The target is a DUF5615 domain-containing protein.

Target sequence: MIRLYLDEDSQDRSLLRALRARNIDAIAVQEPQTEGLIDVEQLRLATKQRRVLYSHNIGDFYQLHTEFIASGEKHSRIALLAQNYSVGEQVRAILEFISNKTAEEMESQLEFLSKYLRS

Starting minibinder: QEEDERELRRKLRKLDREQDKLLKDFEDEIEDDDDDDDDDKELLAELQKMRKSAKKLARIVRSGGISLRRALELYKDNYEVFIDMVEARRRR

Modelled complex:
Amino acid sequence: MIRLYLDEDSQDRSLLRALRARNIDAIAVQEPQTEGLIDVEQLRLATKQRRVLYSHNIGDFYQLHTEFIASGEKHSRIALLAQNYSVGEQVRAILEFISNKTAEEMESQLEFLSKYLRS
Amino acid sequence: QEEDERELRRKLRKLDREQDKLLKDFEDEIEDDDDDDDDDKELLAELQKMRKSAKKLARIVRSGGISLRRALELYKDNYEVFIDMVEARRRR
Repeated sequence: MIRLYLDEDSQDRSLLRALRARNIDAIAVQEPQTEGLIDVEQLRLATKQRRVLYSHNIGDFYQLHTEFIASGEKHSRIALLAQNYSVGEQVRAILEFISNKTAEEMESQLEFLSKYLRS
Repeated sequence: QEEDERELRRKLRKLDREQDKLLKDFEDEIEDDDDDDDDDKELLAELQKMRKSAKKLARIVRSGGISLRRALELYKDNYEVFIDMVEARRRR
């Protein structure tokens, strides 16, 4: 099952609680090992822990993704969703993402989760 | 195979031009709006960052860091979200 790393901008306590109530393994930046990390350090930590990084900071993580491609550095995956979605919508998008992907086939990929909310 | 590559490069250039136009149109809309909305300026900064990063994909292809097909997929996904963000703001 895919495991998540919620970055500083995505660390909503209601979101984290809702994910954990559904038995989704998620950690947030406010836990002791992640406090104060910049974006590249967060992505590398998530990758070391074999977690998909979840973020609302589309511009910064898209840019970081292109830099990792250019350098050849790999990561476990980035999942992006713009701000302004409710906790319920975020949970729905994350659940659809998890149901359509496997954690064991880790490639340096970036995905936008808004596709799971379009209708 | 060279025909496929030429077609992929054409699609990439088209996405580049379309995203540039959409960004410029949105910048003009924000400048003409007398309502100084901080959310609009943040959205514009985010869109500018997305565009700048997407444009770098062509250089990465030339250096061999990514295939042309993968670069097109990343650019296309970026552009679709870019449109969604602009259209959501326009409906406000």

All structures here are modeled, so read every effect on binding as a prediction rather than a measurement.

## Design 1: E46A+L74W

The binder's Glu46 hydrogen-bonds to the backbone of target Ile58 and Gly59, while its Leu74 contacts target Tyr62 and His65. Does E46A+L74W bind more poorly than the start?

Yes, predicted binding is far weaker. No reliable pose emerges, so the cause could be lost hydrogen bonds, tryptophan's bulk or both.

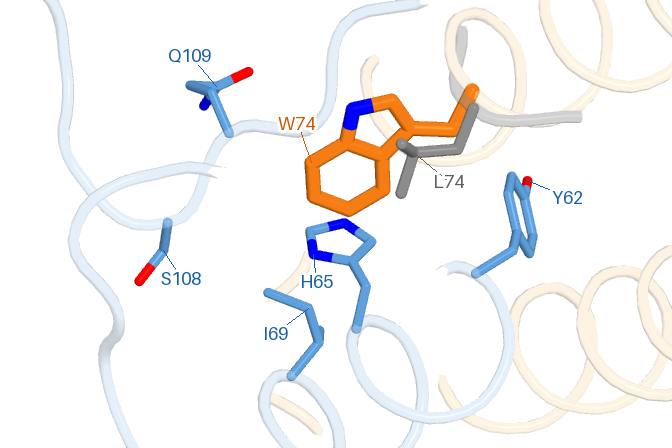
L74W, with the old side chain gray, the new one orange, and target residues including Tyr62 and His65 blue. Throughout, dashed lines are the polar contacts of just the one model drawn; the text follows the consensus of the predictions, so the two can differ.

## Design 2: E46D+S53A

E46D+S53A shortens the same glutamate and trims binder Ser53, which rests against target Tyr62 and Gln63. Does the binder still hold on as well?

No, it is predicted to hold less well. Ala53 keeps serine's neighbors, but Asp46 only grazes target Gly59, so the missing backbone bonds may matter.

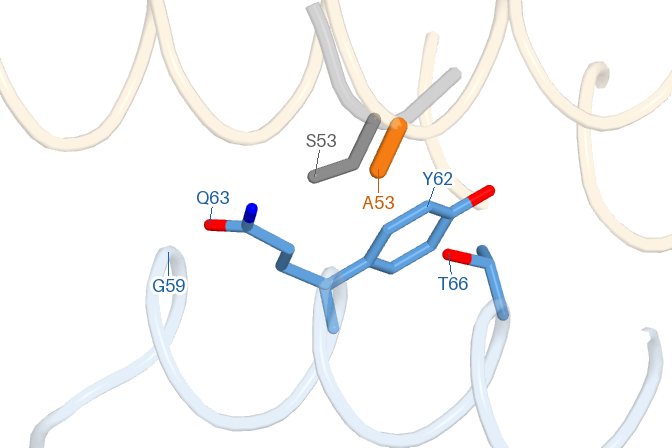
S53A beside target Tyr62 and Gln63.

## Design 3: D39F

Binder Asp39 has no stable target contact. How does D39F change affinity?

Predicted affinity holds steady. Phenylalanine finds no lasting partner either, and the start remains the running best.

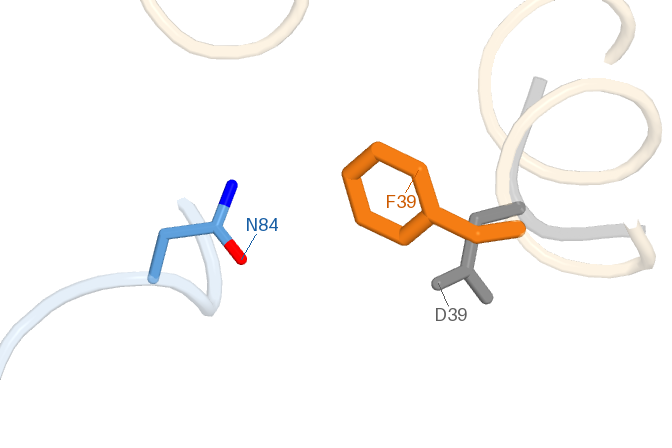
D39F near target Asn84.

## Design 4: E46D+V81F

E46D+V81F shortens the backbone-bonding Glu46 again and enlarges binder Val81, which touches target Phe112. Should we worry?

No, binding is predicted to improve, and this becomes the running best. Asp46 nestles against target Ile58 and Gly59, bonding to the latter's backbone, while Phe81 reaches both Ile58 and Phe112 on the target. The ring plausibly covers this hydrophobic patch better, though neither edit is tested alone.

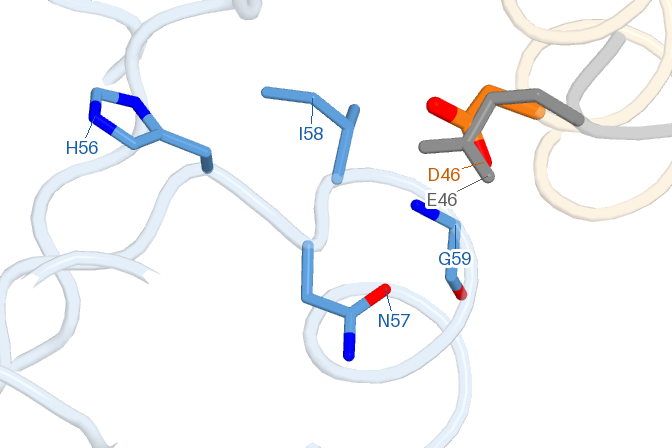
E46D beside target Ile58 and Gly59.

## Design 5: M50L+E80S

Binder Met50 now lies against target Ile58, Tyr62 and Phe112, and binder Glu80 skims target Arg118. Might M50L+E80S bind more poorly?

Yes, much poorer binding is expected. Ser80 still skims the arginine, but Leu50 misses target Phe112 and binder Asp46 loses its packing. A looser fit around these positions may be responsible.

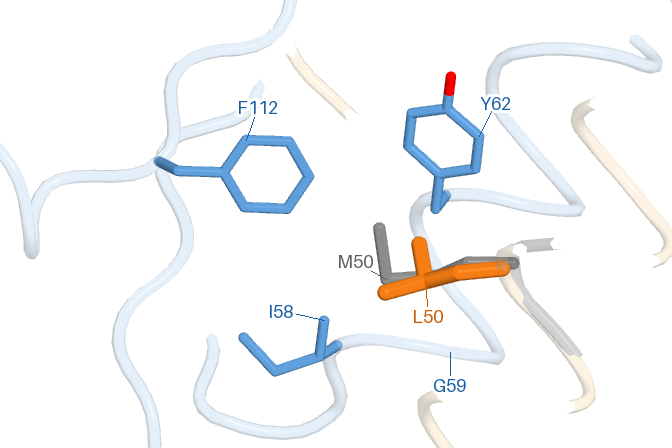
M50L among target Ile58, Tyr62 and Phe112.

## Design 6: I66S+E80Y

Binder Ile66 touches target Ile69, while Glu80 has only its glancing contact. Which way does I66S+E80Y move binding?

Neither way, in the prediction. Ser66 loses its contact and Tyr80 just brushes target Arg118. Binder Leu57 picks up target Ala70, which may compensate.

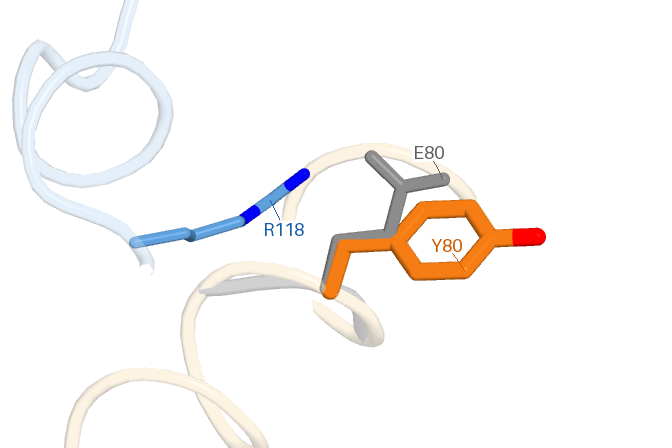
E80Y near target Arg118.

## Design 7: K49H+D84P

The binder's Lys49 and Asp84 form salt bridges with target Asp60 and Arg118, respectively. Is K49H+D84P weaker than the running best?

Yes, far weaker by prediction, with no dependable pose. Both bridges are probably lost, and proline may distort the binder's third helix.

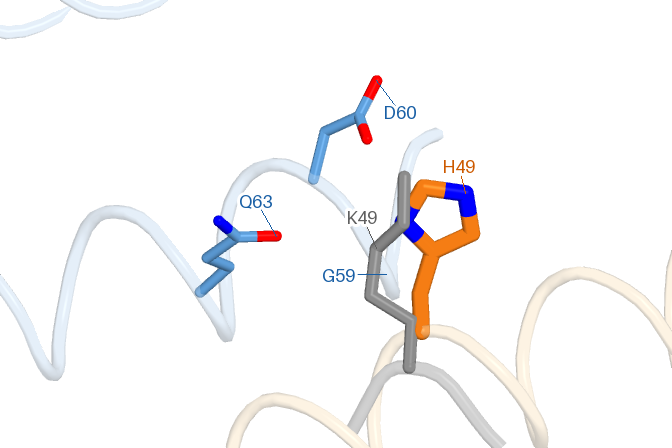
K49H near target Gly59, Asp60 and Gln63.

## Design 8: S53K

Binder Ser53 sits against target Tyr62, Gln63 and Thr66. Does S53K keep its grip?

No, the predicted grip is much worse, and the binder cannot be placed confidently. Lysine is probably too long for a spot so close to the target's helix.

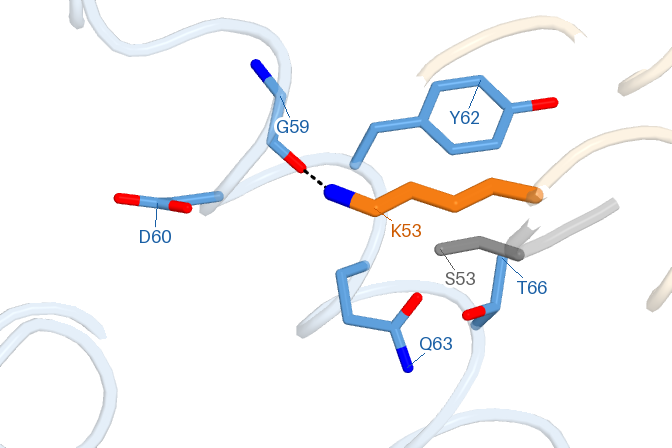
S53K beside target Tyr62, Gln63 and Thr66.

## Design 9: D46E+D77N

Binder Asp46 contacts target Ile58 and Gly59, and binder Asp77 touches target Phe112. What does D46E+D77N do to affinity?

Predicted affinity falls. Asn77 keeps its contact, while Glu46 retains the backbone bond to target Gly59 but loses the packing. The shorter acid may fit better here, although removing the charge at 77 could also contribute.

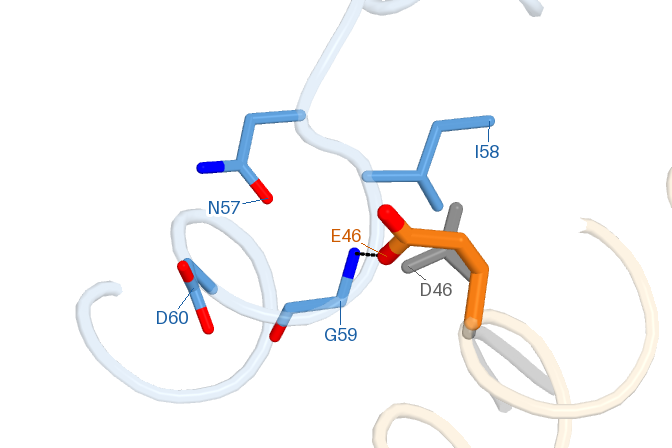
D46E beside target Ile58 and Gly59.

## Design 10: R91H

Binder Arg91 only grazes target Ser119. Is R91H cause for concern?

No, it leaves predicted binding about the same. Histidine makes no steady contact, suggesting that this helix end contributes little.

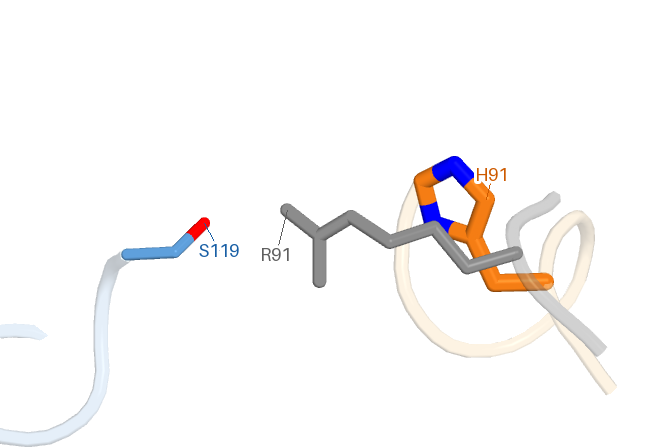
R91H near target Ser119.

## Design 11: N78A+F81R+D84N

The binder's Asn78 hydrogen-bonds to target Tyr62, its Phe81 covers target Ile58 and Phe112, and its Asp84 engages target Ser114 and Arg118. Might N78A+F81R+D84N weaken binding?

Yes, a large loss is expected, and no trustworthy pose remains. Likely costs include a charge on the hydrophobic patch and a missing salt bridge, but their effects cannot be separated.

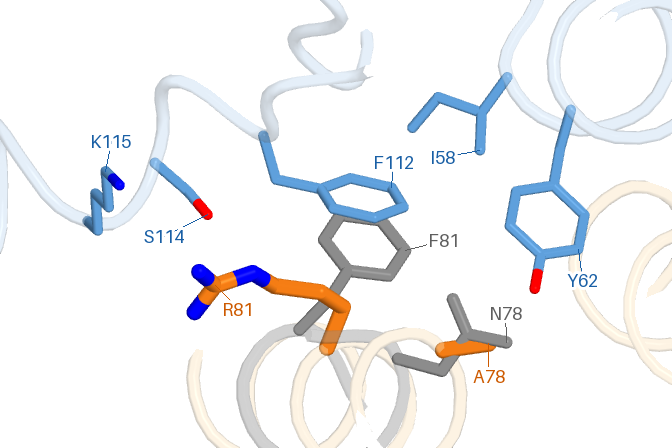
F81R and N78A near target Ile58, Tyr62 and Phe112.

## Design 12: R91N

R91N revisits the binder arginine that grazes target Ser119. Does binding move up or down?

No real shift is predicted. Asparagine, like histidine, has no lasting contact, again suggesting a tolerant position.

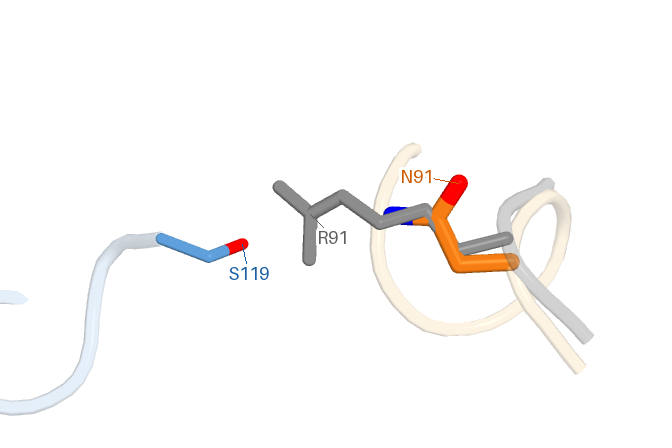
R91N near target Ser119.

## Design 13: A58L

Ala58, in the binder's second helix, has no steady target contact. Does A58L bind more poorly than the running best?

No, it is predicted to bind more strongly, and the edit carries forward. Leu58 also stays off the target, while binder Leu57 gains target Ala70 and binder Asp46 loses its backbone bond. These contacts do not clearly explain the gain.

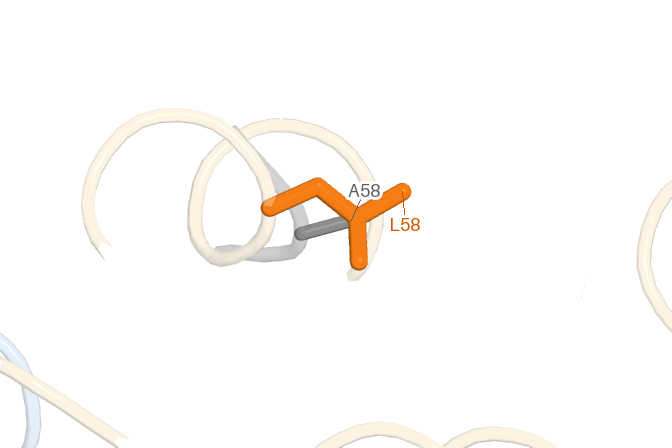
A58L, with no target residue close enough to draw.

## Design 14: D39F+E42R+N78W

The binder's Asp39 and Glu42 brush target Asn84 and Gln83, respectively, and its Asn78 hydrogen-bonds to target Tyr62. Does D39F+E42R+N78W hold on as well?

Yes, even better in the prediction, making it the running best. Phe39 leans on target Asn84, and Arg42 hydrogen-bonds to target Gln83 and the backbone of target His56. Trp78 hardly meets target Tyr62, though binder Leu74 bonds to that tyrosine through its backbone. Arginine's long reach may help, and D39F was neutral in the starting design, but credit belongs to the trio.

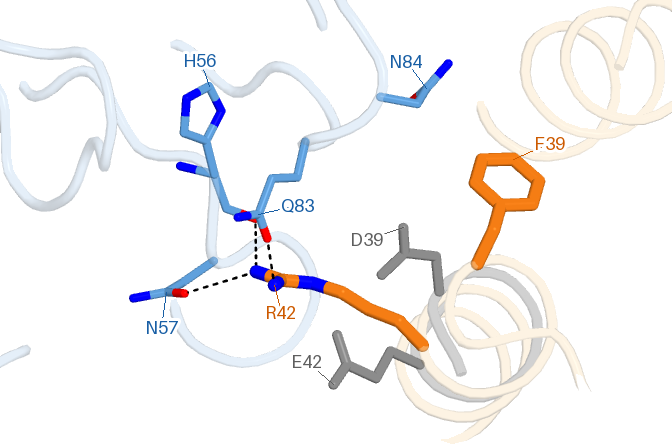
E42R and D39F near target His56, Gln83 and Asn84.

## Design 15: R62E+K76E+A88R

The binder's Arg62 and Lys76 lack stable target contacts, and its Ala88 skims target Asn84 and Tyr85. How does affinity respond to R62E+K76E+A88R?

Predicted affinity holds steady, so the edits are not kept. Arg88 bonds to the backbone of target Asn84, touches target Tyr85 and forms a salt bridge with target Glu89. Binder Met85 loses target Ala82, however, which may offset those additions.

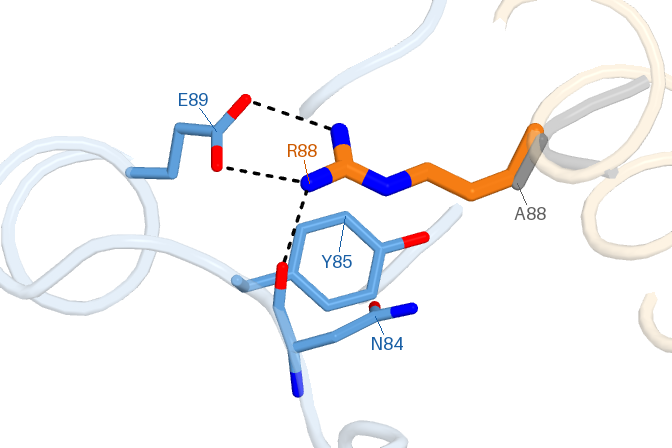
A88R beside target Asn84, Tyr85 and Glu89.

## Design 16: R9L+M50L+M85E

The binder's Arg9 is off the interface, its Met50 touches target Tyr62 and Phe112, and its Met85 touches target Ala82 and Tyr85. Should R9L+M50L+M85E worry us?

Yes, binding is predicted to worsen. Leu50 adds target Ile58, and Glu85 hydrogen-bonds to target Tyr85 but leaves target Ala82. Binder Leu74 also loses its backbone bond. Branched leucine may fit less well than flexible methionine, or partly burying glutamate may be costly.

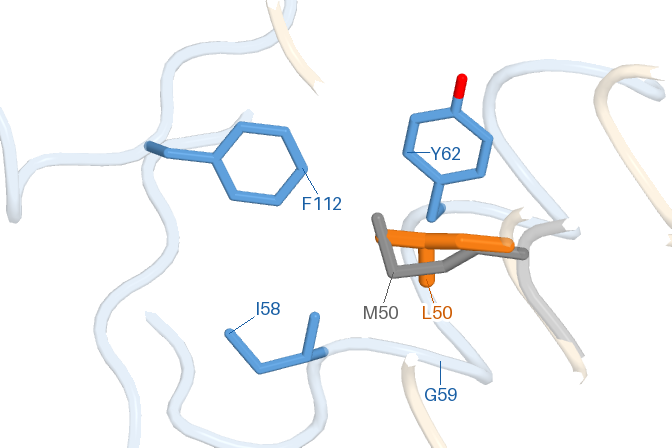
M50L among target Ile58, Tyr62 and Phe112.

## Design 17: E2K+A45E

Neither Glu2 nor Ala45 of the binder steadily contacts the target. Might E2K+A45E bind more poorly?

No, similar binding is expected. Both replacements stay clear of the target, which probably makes their charges unimportant.

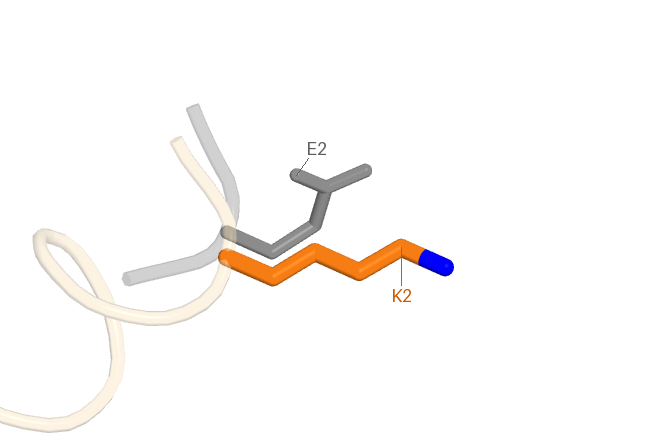
E2K, with no target residue close enough to draw.

## Design 18: D46F+K49S+M50Y

The binder's Asp46 bonds to target Gly59, its Lys49 pairs with target Asp60, and its Met50 meets target Tyr62 and Phe112. Which way does D46F+K49S+M50Y send binding?

Sharply downward in the prediction, with no convincing pose. Removing two polar anchors while adding two rings probably disrupts the fit.

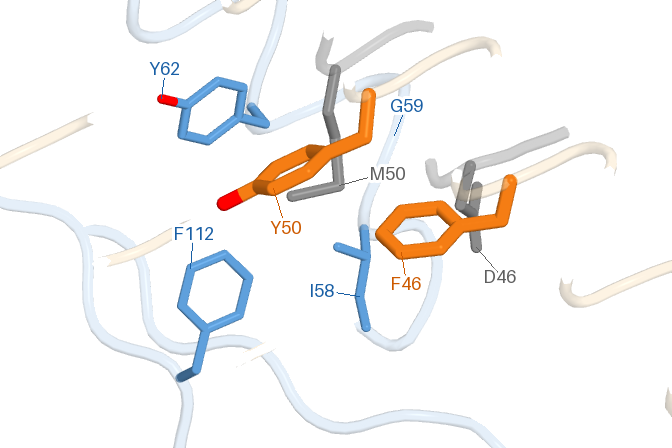
M50Y and D46F near target Ile58, Gly59, Tyr62 and Phe112.

## Design 19: L68P+R70K+F81A

The binder's Leu68 has no steady contact, its Arg70 touches target Ile69 and bonds to the backbone of target Ser108, and its Phe81 spans target Ile58 and Phe112. Is L68P+R70K+F81A weaker than the running best?

Yes, weaker binding is predicted. Lys70 loses the hydrogen bond and Ala81 reaches only target Phe112. Either loss could matter, as could helix strain from Pro68.

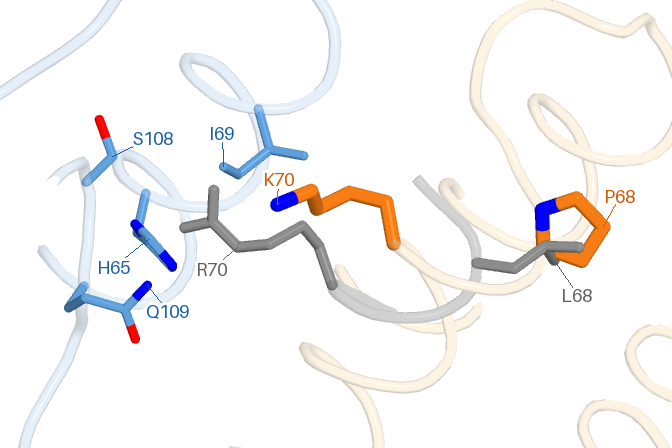
R70K and L68P near target Ile69 and Ser108.

## What this target wants

Design 14 is the overall best, with far better predicted binding than the start. It carries D39F+E42R+E46D+A58L+N78W+V81F.

Final sequence: QEEDERELRRKLRKLDREQDKLLKDFEDEIEDDDDDDDFDKRLLADLQKMRKSAKKLLRIVRSGGISLRRALELYKDWYEFFIDMVEARRRR

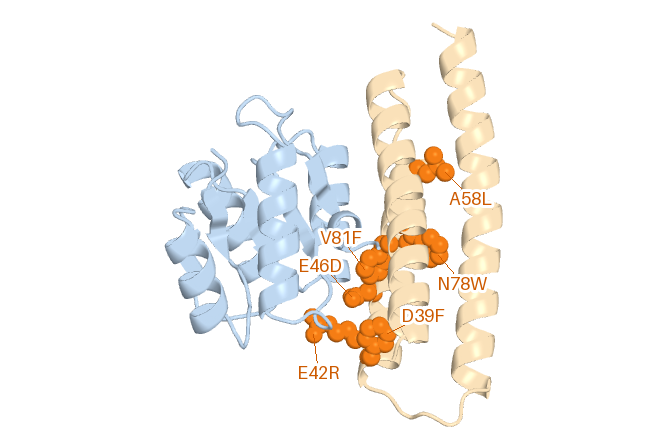
The final complex, with the target pale blue, the binder pale orange and side chains that differ from the start as orange spheres.

The predictions favor hydrophobic cover for target Ile58, Tyr62 and Phe112, supplied by the binder's second and third helices. That means a flexible methionine at binder position 50 and an aromatic ring at 81, with a small residue at 53 and Met85 extending the packing.

Around this patch, they favor well-placed polar partners: binder Asp46 for the backbone of target Gly59, Lys49 for target Asp60, Asp84 for target Arg118, Arg42 for target His56 and Gln83, and Arg70 for target Ser108. Most of that evidence comes from combined edits. Binder Leu58 helps on its own, without steady target contact.

The predictions argue against lysine at binder position 53, and against combinations that replace Met50, shrink or charge Phe81, remove the salt bridges or put proline in the third helix. Extra contacts at the rim, like those of binder Arg88, do not guarantee better predicted binding.